# Editing a nanobody against an acyl carrier protein

The target is an acyl carrier protein from Streptomyces: MDATNRDVVSKAIGQYISENFLDGSDVSELAPDTPLVEWGVLSSMNTSLLLAYIQSDLGVAVPPTHLTARNFADLDAITDLVHTLATEAA

The starting binder is a 118-residue nanobody: QVQLVETGGGLVQAGGSLRLSCATSGFTFRIYGAGWYRQAPGKERELVASILTSRYTKYADSVKGRFTISRDNAKNTISLEMNSLKPDDTAVYYCNISYYRDGRVENWGQGTQVTVSS

Folding the sequences together gives this model.
Amino acid sequence: MDATNRDVVSKAIGQYISENFLDGSDVSELAPDTPLVEWGVLSSMNTSLLLAYIQSDLGVAVPPTHLTARNFADLDAITDLVHTLATEAA
Amino acid sequence: QVQLVETGGGLVQAGGSLRLSCATSGFTFRIYGAGWYRQAPGKERELVASILTSRYTKYADSVKGRFTISRDNAKNTISLEMNSLKPDDTAVYYCNISYYRDGRVENWGQGTQVTVSS
Repeated sequence: MDATNRDVVSKAIGQYISENFLDGSDVSELAPDTPLVEWGVLSSMNTSLLLAYIQSDLGVAVPPTHLTARNFADLDAITDLVHTLATEAA
Repeated sequence: QVQLVETGGGLVQAGGSLRLSCATSGFTFRIYGAGWYRQAPGKERELVASILTSRYTKYADSVKGRFTISRDNAKNTISLEMNSLKPDDTAVYYCNISYYRDGRVENWGQGTQVTVSS
């Protein structure tokens, strides 16, 4: 996947979260400002699974110093972080 | 734009039950936080219950164990089942999206009156 395209990143991460953490059979598209950490969707387990997906499918390794509640608060924040890291690595 | 229509209110005796319904429209297929709020005369509007999915719900302490929020995405409805009602539950009940989009103020419907007599 092209992690330097923000729309590609947003769609990939949003789809992953919806399918794997939000019972995707009963829900529509994830709103980008849904507060994932505040709702408990991104537990430590789910965050670890998400990071593995981001590395595997988007080719982006998120440094431990960036694993903050602010950076993972919602889809927009995660997308911005991942897109920024991908762009810096390129 | 998002439109919200609350129904199901009424007059009920203490210990009784009501089921409120919220019809939602004017949004794309998105997962969003939604909630039921209430406002008694002379008081601020307060969150009663909120829902992201059937697995992610929150309740005010005053209603835990008595109220159940649920969501039907196929019908675009959010429901509040209220059991063991108390006079203190008397208020106008509103549904709304629980979280800002870009920090903007939420839209409110007309609400539905719930009156619990002792």

The site is mostly loop, edged by helical residues such as the target's F21, E38 and W39. The binder's CDR1 loop lies along the target's V27 to A31, making backbone hydrogen bonds, while CDR2 gathers around the target's L22 and W39.

Nothing here is measured: the structures and binding outcomes are all computational predictions. Residues are numbered sequentially along each chain, with no antibody scheme. Every edit is to the binder, and each design is built on the running best and compared with it.

## 1. S50→T and T53→V

In CDR2, S50 rests against the target's W39, and T53 against its L22. Are these edits predicted to be beneficial, detrimental or neutral?

Strongly detrimental. The variant has no reliable pose, so its contacts are unknown. An added methyl at 50 may crowd the tryptophan, or position 53 may miss its hydroxyl.

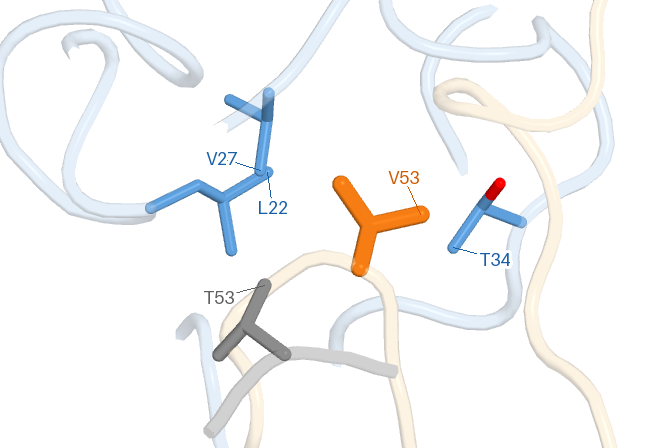
T53→V overlaid on the earlier pose near target L22, V27 and T34, with the old side chain gray, the new one orange and target residues blue. Only one of the repeated predictions is pictured each time, with dashes for its possible hydrogen bonds; the text goes by what most predictions agree on, which may be fewer bonds.

## 2. R30→Y, G33→Y and L52→Y

R30 lies against the target's E29, their backbones hydrogen-bonded. G33 has no stable contact, and L52 packs on the target's T34 and W39. How does predicted binding compare with the running best?

It is far worse, and the binder's placement is uncertain. Three new aromatic rings may be more than this surface can accommodate.

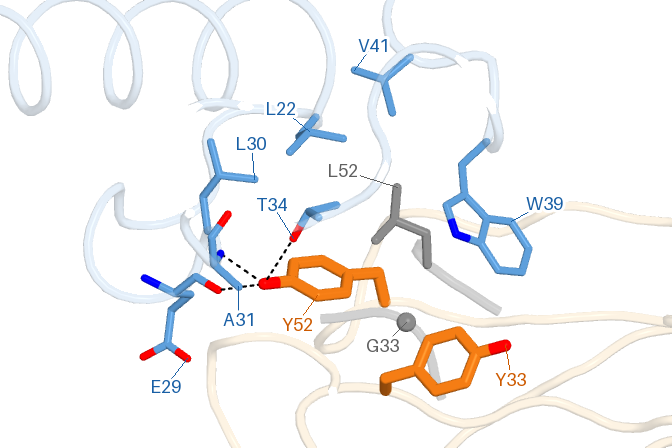
L52→Y and G33→Y with target L22, T34 and W39.

## 3. L52→G and Y99→A

L52 gives up its side chain beside the target's T34 and W39, while CDR3's Y99 has no lasting contact. Is the prediction an improvement or a regression?

A large regression, with no convincing pose. Glycine offers no nonpolar side chain and can loosen a loop, though Y99→A may contribute too.

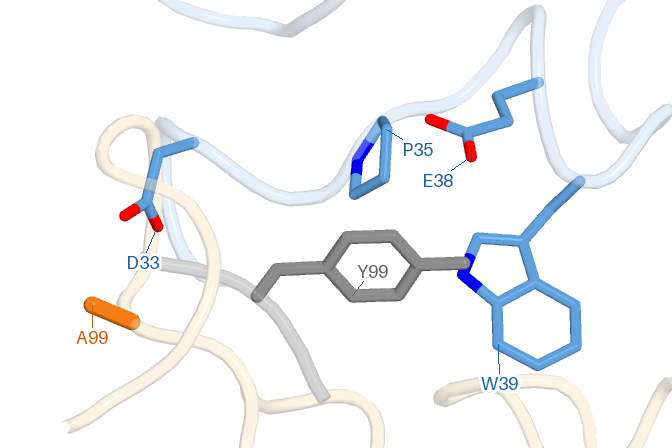
Y99→A overlaid on the earlier pose near target D33, P35 and W39.

## 4. L52→R, T53→S and Y100→V

L52 meets the target's T34 and W39, T53 meets its L22, and Y100 only grazes its D33. Should these edits help, hurt or make no difference?

They are predicted to hurt badly, and no clear pose emerges. Arginine plausibly fits poorly at 52, where it would bring charge into a largely nonpolar contact.

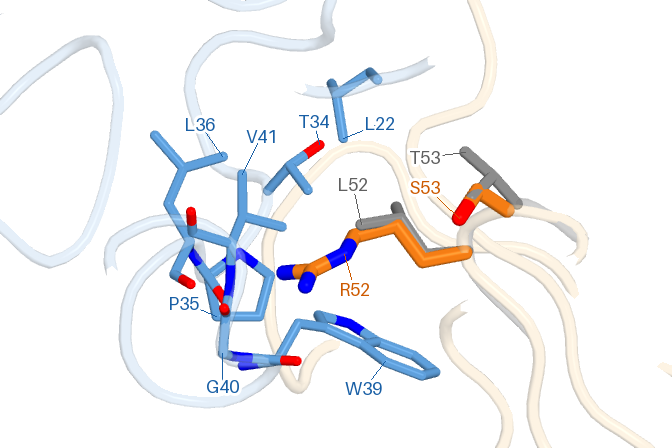
L52→R and T53→S overlaid on the earlier pose near target L22, T34 and W39.

## 5. S50→A, T53→H and Y56→N

S50 touches the target's W39 and T53 its L22. Y56 hydrogen-bonds to the backbone of target F21 and packs against target L22, W39 and V41. How does this design fare against the running best?

It is predicted to bind worse, and its pose is unresolved. Asparagine can hydrogen-bond, but probably lacks tyrosine's reach and broad packing face.

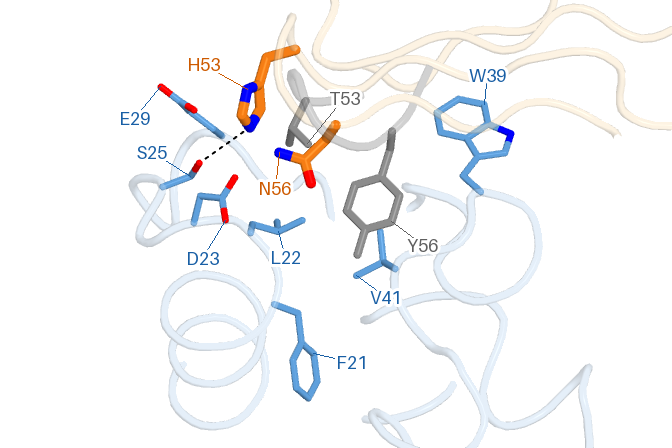
Y56→N and T53→H with target F21, L22 and W39.

## 6. F29→Y, T53→V and Y56→L

F29 brushes the target's E29, T53 leans on its L22, and Y56 joins its F21 backbone to the nearby hydrophobic patch. Is this a step forward or back?

A predicted step back, without a dependable pose. Leucine keeps 56 hydrophobic but cannot make the side-chain hydrogen bond, which is one possible cost.

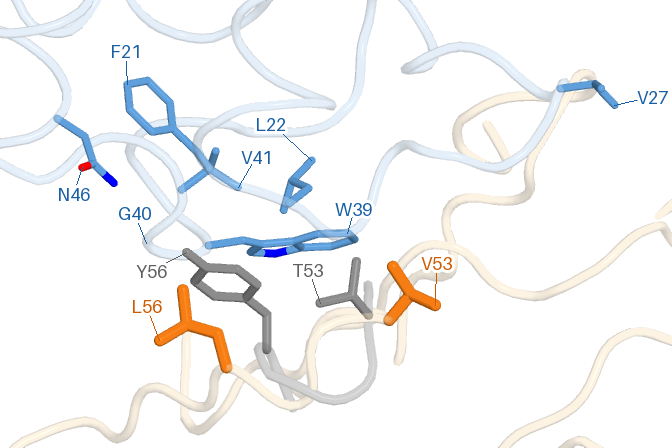
Y56→L and T53→V with target F21, L22 and V41.

## 7. I51→W and R101→K

I51 in CDR2 has only a glancing contact with the target's W39, and R101 in CDR3 has no steady partner. Is the expected effect beneficial, detrimental or neutral?

Detrimental, and the pose is uncertain. The contacts don't explain it, although position 51 typically faces into a nanobody, where tryptophan could distort CDR2.

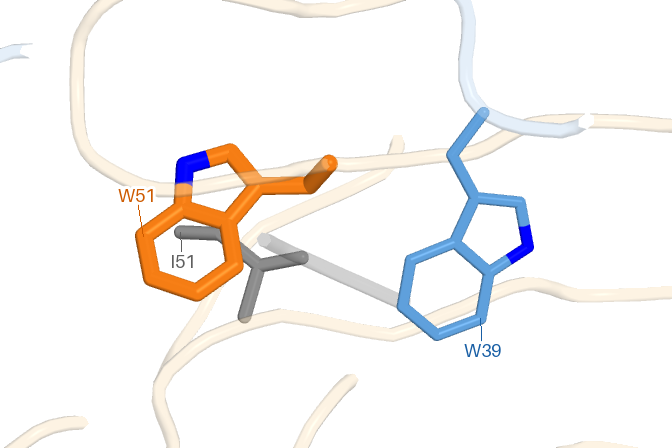
I51→W with target W39.

## 8. Y32→L, I51→Y and L52→A

Y32 skims the target's T34, I51 skims its W39, and L52 packs on both. How does modelled binding compare with the running best?

It is comparable, so the starting design stays. The pose shifts: L32 packs on the target's L22, while Y51 and A52 make only faint contact. The binder's framework Y37 gains hydrogen bonds to target E38 and W39. Meanwhile I31 leaves target L22, and Y56 and K58 leave target W39. Gains and losses seem to cancel.

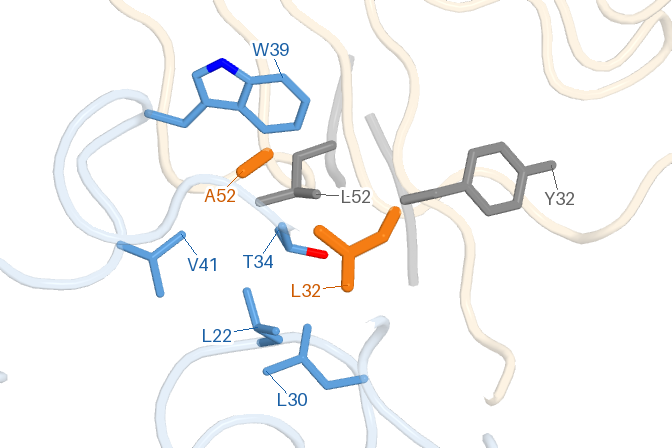
L52→A and Y32→L with target L22, T34 and W39.

## 9. I31→V and T53→V

I31 nestles among the target's L22, V27, S28 and L30, with a backbone hydrogen bond to its A31. T53 also touches target L22. Improvement or regression?

A large predicted regression, with no trustworthy pose. Both edits look conservative, but T53→V has now appeared in three losing designs. That makes it a suspect, though it is never tested alone.

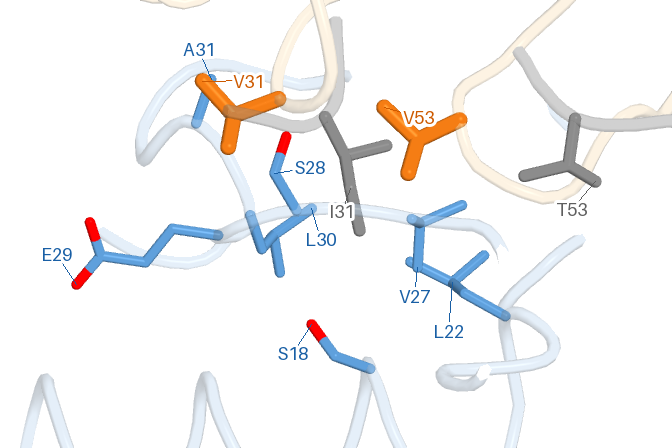
I31→V and T53→V overlaid on the earlier pose near target L22, V27 and L30.

## 10. G33→Y and Y99→V

Neither G33 in CDR1 nor Y99 in CDR3 holds a steady contact with the target. Do these edits help, hurt or change little?

They hurt greatly in the prediction, leaving the placement unclear. Lost contacts offer no explanation. Tyrosine may be too large for position 33, as design 2 also suggests.

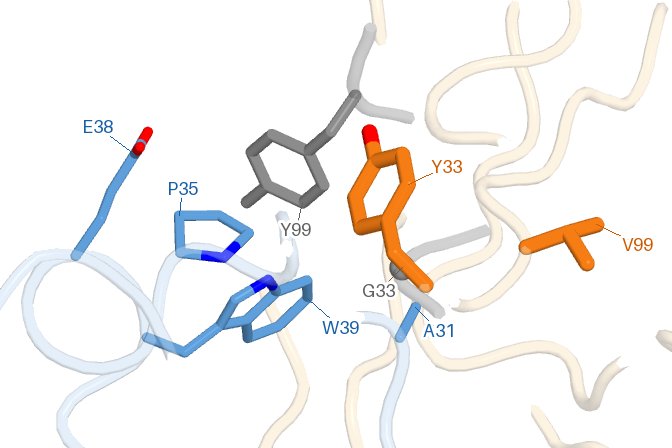
Y99→V and G33→Y overlaid on the earlier pose near target P35, E38 and W39.

## 11. F29→R, G33→R and S50→V

F29 just reaches the target's E29, G33 has no regular partner, and S50 sits against the target's W39. Does this design bind better or worse than the running best?

Far worse, by the prediction, and without a settled pose. Arginine might seem suited to an acidic target, but a long charged chain at 33, or a branched one at 50, may not fit.

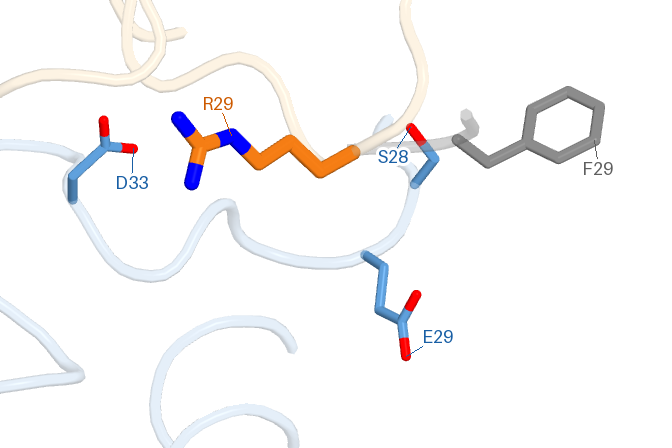
F29→R overlaid on the earlier pose near target S28, E29 and D33.

## 12. F29→L, R30→K and Y56→L

F29 grazes the target's E29, and R30 packs on it and bonds to its backbone. Y56 bonds to target F21 and covers the neighboring hydrophobic patch. Is this an advance or a setback?

A major predicted setback, with the pose in doubt. Y56→L again removes both ring and hydroxyl. The steeper fall than in design 6 suggests the accompanying edits matter too.

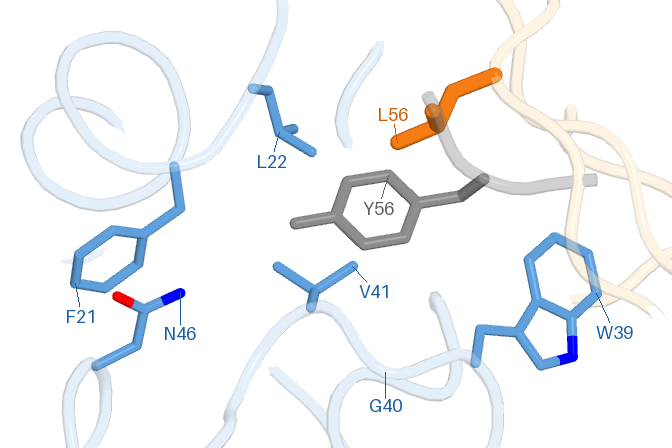
Y56→L with target F21, L22, W39 and V41.

## 13. G33→R, T53→W and Y56→W

G33 makes no steady contact, T53 touches the target's L22, and Y56 spans its F21, L22, W39 and V41. Beneficial, detrimental or neutral?

The predicted effect is strongly detrimental, and no credible pose appears. All three residues grow, so crowding is plausible. Tryptophan also cannot put a donor where tyrosine's hydroxyl sits.

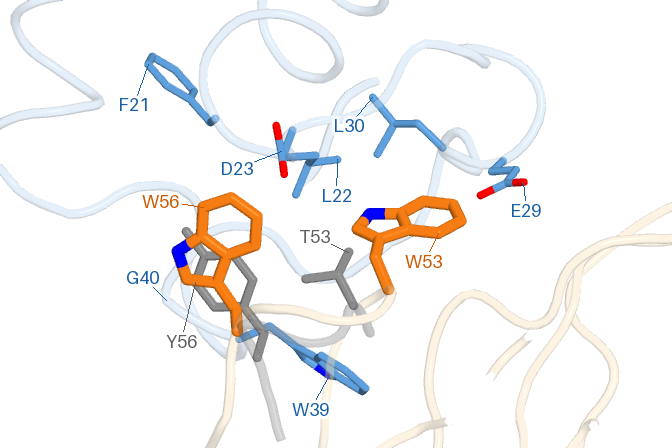
Y56→W and T53→W with target F21, L22 and W39.

## 14. F29→P, G33→P and R104→K

F29 lightly touches the target's E29, while G33 and CDR3's R104 have no stable contacts. How does the binder compare with the running best after these edits?

It is predicted to bind better and becomes the running best. P33 packs on the target's P35 and W39, P29 brushes its S28 and E29, and K104 still has no partner. The binder's R101 gains a salt bridge to target D76. Proline's compact ring may fill a gap at 33 that tyrosine and arginine overfill, and both prolines may stiffen CDR1.

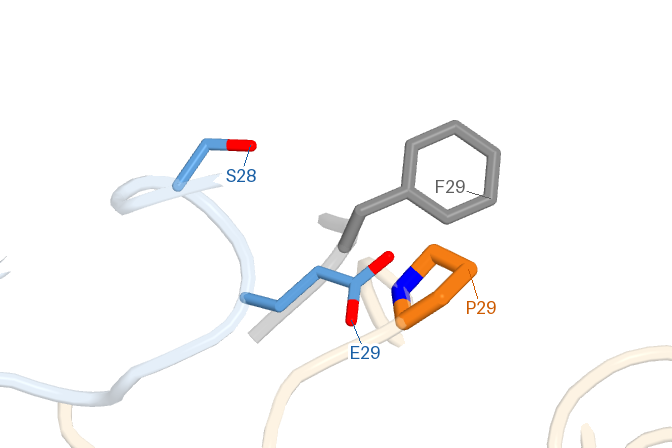
F29→P with target S28 and E29.

## 15. I31→T, T53→S and R101→Y

I31 now packs on the target's L22, E29 and L30 and makes backbone hydrogen bonds to its E29 and T34. T53 touches target L22, and R101 pairs with target D76. Is this an improvement or a regression?

Neither: it is predicted to perform on par, and the edits are dropped. T31 hydrogen-bonds to the target's D26 and, backbone to backbone, its E29 and A31. S53 only skims target L22 and D23. The salt bridges from 101 and from binder R55 to target D23 disappear, while N73 and Y100 gain packing on target D26 and D33 respectively. The new contacts apparently offset the losses.

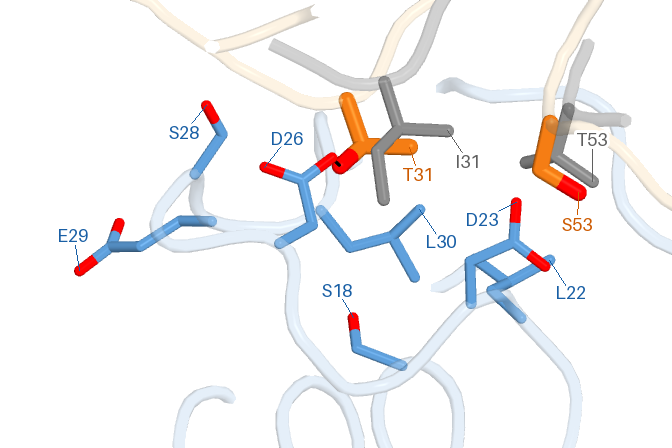
I31→T and T53→S with target L22, D26 and E29.

## 16. Y99→S and V105→T

Both residues are in CDR3, where Y99 grazes the target's D33 and V105 has no steady contact. Should the pair help, hurt or leave binding unchanged?

It is predicted to help, and both edits join the running best. S99 still only grazes target D33 and T105 has no partner, but the binder's framework N73 gains a hydrogen bond to target D26. The effect is probably indirect, as the edited residues' contacts don't explain it.

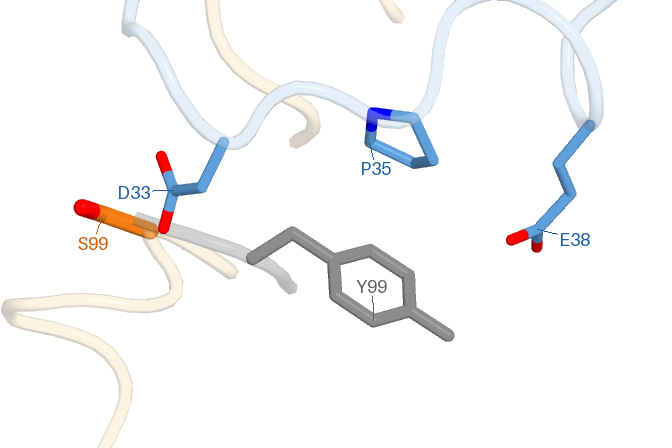
Y99→S with target D33, P35 and E38.

## 17. P33→S, S50→D and R101→K

P33 packs on the target's P35 and W39, and S50 on the same W39. R101 touches target P32, bonds through its backbone to target D33 and forms a salt bridge with target D76. How does this design measure up to the running best?

Predicted binding is far worse. S33 and D50 keep target W39, but the P35 contact goes, and K101 merely brushes target D33. R30 loses target A31, while I31 gains target S18 but loses its E29 packing and T34 bond. Losing proline may relax CDR1, and aspartate puts an awkward charge against an aromatic ring.

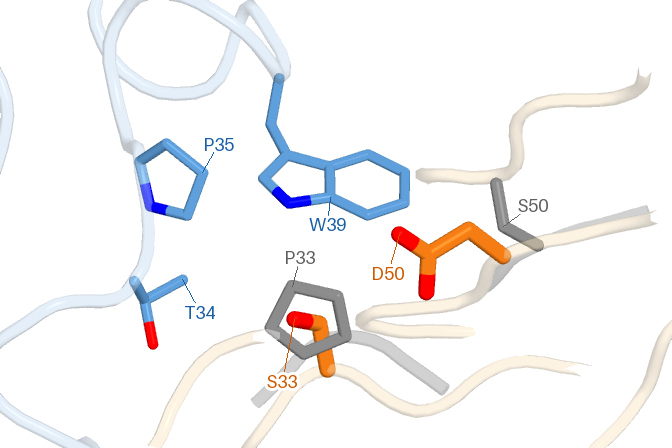
P33→S and S50→D with target T34, P35 and W39.

## 18. R30→N, K58→Y and Y100→K

R30 lies on the target's E29 and A31. K58 forms a salt bridge with target E38 and packs on target W39, and Y100 makes a backbone hydrogen bond to target D33. Is this progress or regression?

A large predicted regression, with no firm pose. Tyrosine at 58 cannot keep the salt bridge, and asparagine offers less packing surface at 30. Either could matter.

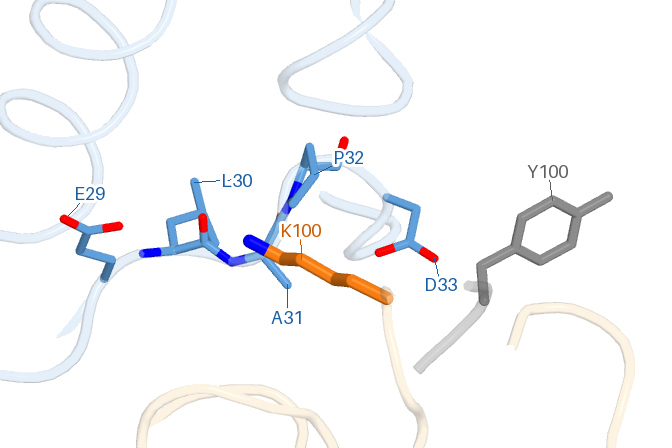
Y100→K overlaid on the earlier pose near target A31, P32 and D33.

## 19. R30→L, I31→L and Y100→W

R30 packs on the target's E29 and A31. I31 touches target L22 and S28 to L30, with backbone hydrogen bonds to target E29, A31 and T34. Y100 bonds to target D33. Are the edits beneficial, detrimental or neutral?

They are predicted to be beneficial and are kept. The binder's L30 retains both packing partners, suggesting charge is unnecessary there. L31 packs on target S28, L30 and T34, keeping the E29 and T34 bonds, while W100 has no steady contact. Both L31 and T53 leave target L22. However, P29 gains a backbone bond to target E29, Y32 bonds to target D33, and Y56 reaches target G40. CDR1 may be seated more snugly, though no single edit can take the credit.

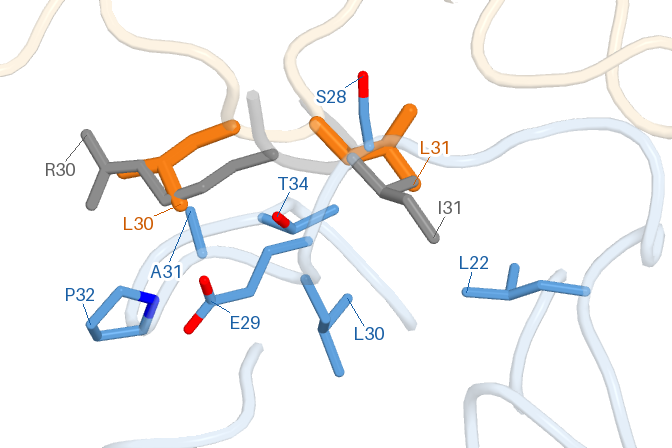
I31→L and R30→L with target S28, E29, L30 and T34.

## What this target wants

Design 19 is the best overall, with a confidently modelled interface and far better predicted binding than the start. It carries F29→P, R30→L, I31→L, G33→P, Y99→S, Y100→W, R104→K and V105→T.

Its sequence is: QVQLVETGGGLVQAGGSLRLSCATSGFTPLLYPAGWYRQAPGKERELVASILTSRYTKYADSVKGRFTISRDNAKNTISLEMNSLKPDDTAVYYCNISSWRDGKTENWGQGTQVTVSS

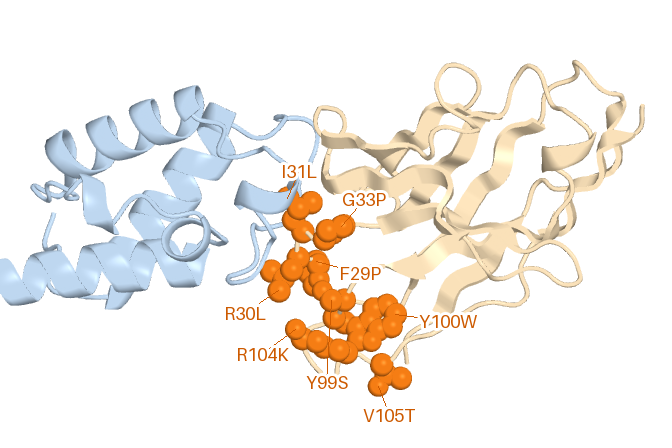
The final complex, with the target pale blue, the binder pale orange and side chains that differ from the start as orange spheres.

The predictions favor an interface carried by CDR1 and CDR2. CDR1 does best with proline at 29 and leucines at 30 and 31, combining packing and backbone hydrogen bonds along the target's S28 to T34. Y32 bonds to target D33, and a compact proline at 33 fits against target P35 and W39.

In CDR2, the predictions favor surrounding the target's W39 with a small serine at 50, a nonpolar leucine at 52 and a long lysine at 58. Tyrosine at 56 both bonds to the target's F21 backbone and packs on its L22, G40 and V41. Polar S54 and positive R55 suit the target's D23. CDR3 edits accompany gains, but seem to act indirectly.

The predictions disfavor large residues at 33, replacements for S50 or Y56, valine at 53, and glycine, arginine or tyrosine at 52. Because edits always come in groups, these are patterns across designs, and each single substitution's effect remains an inference.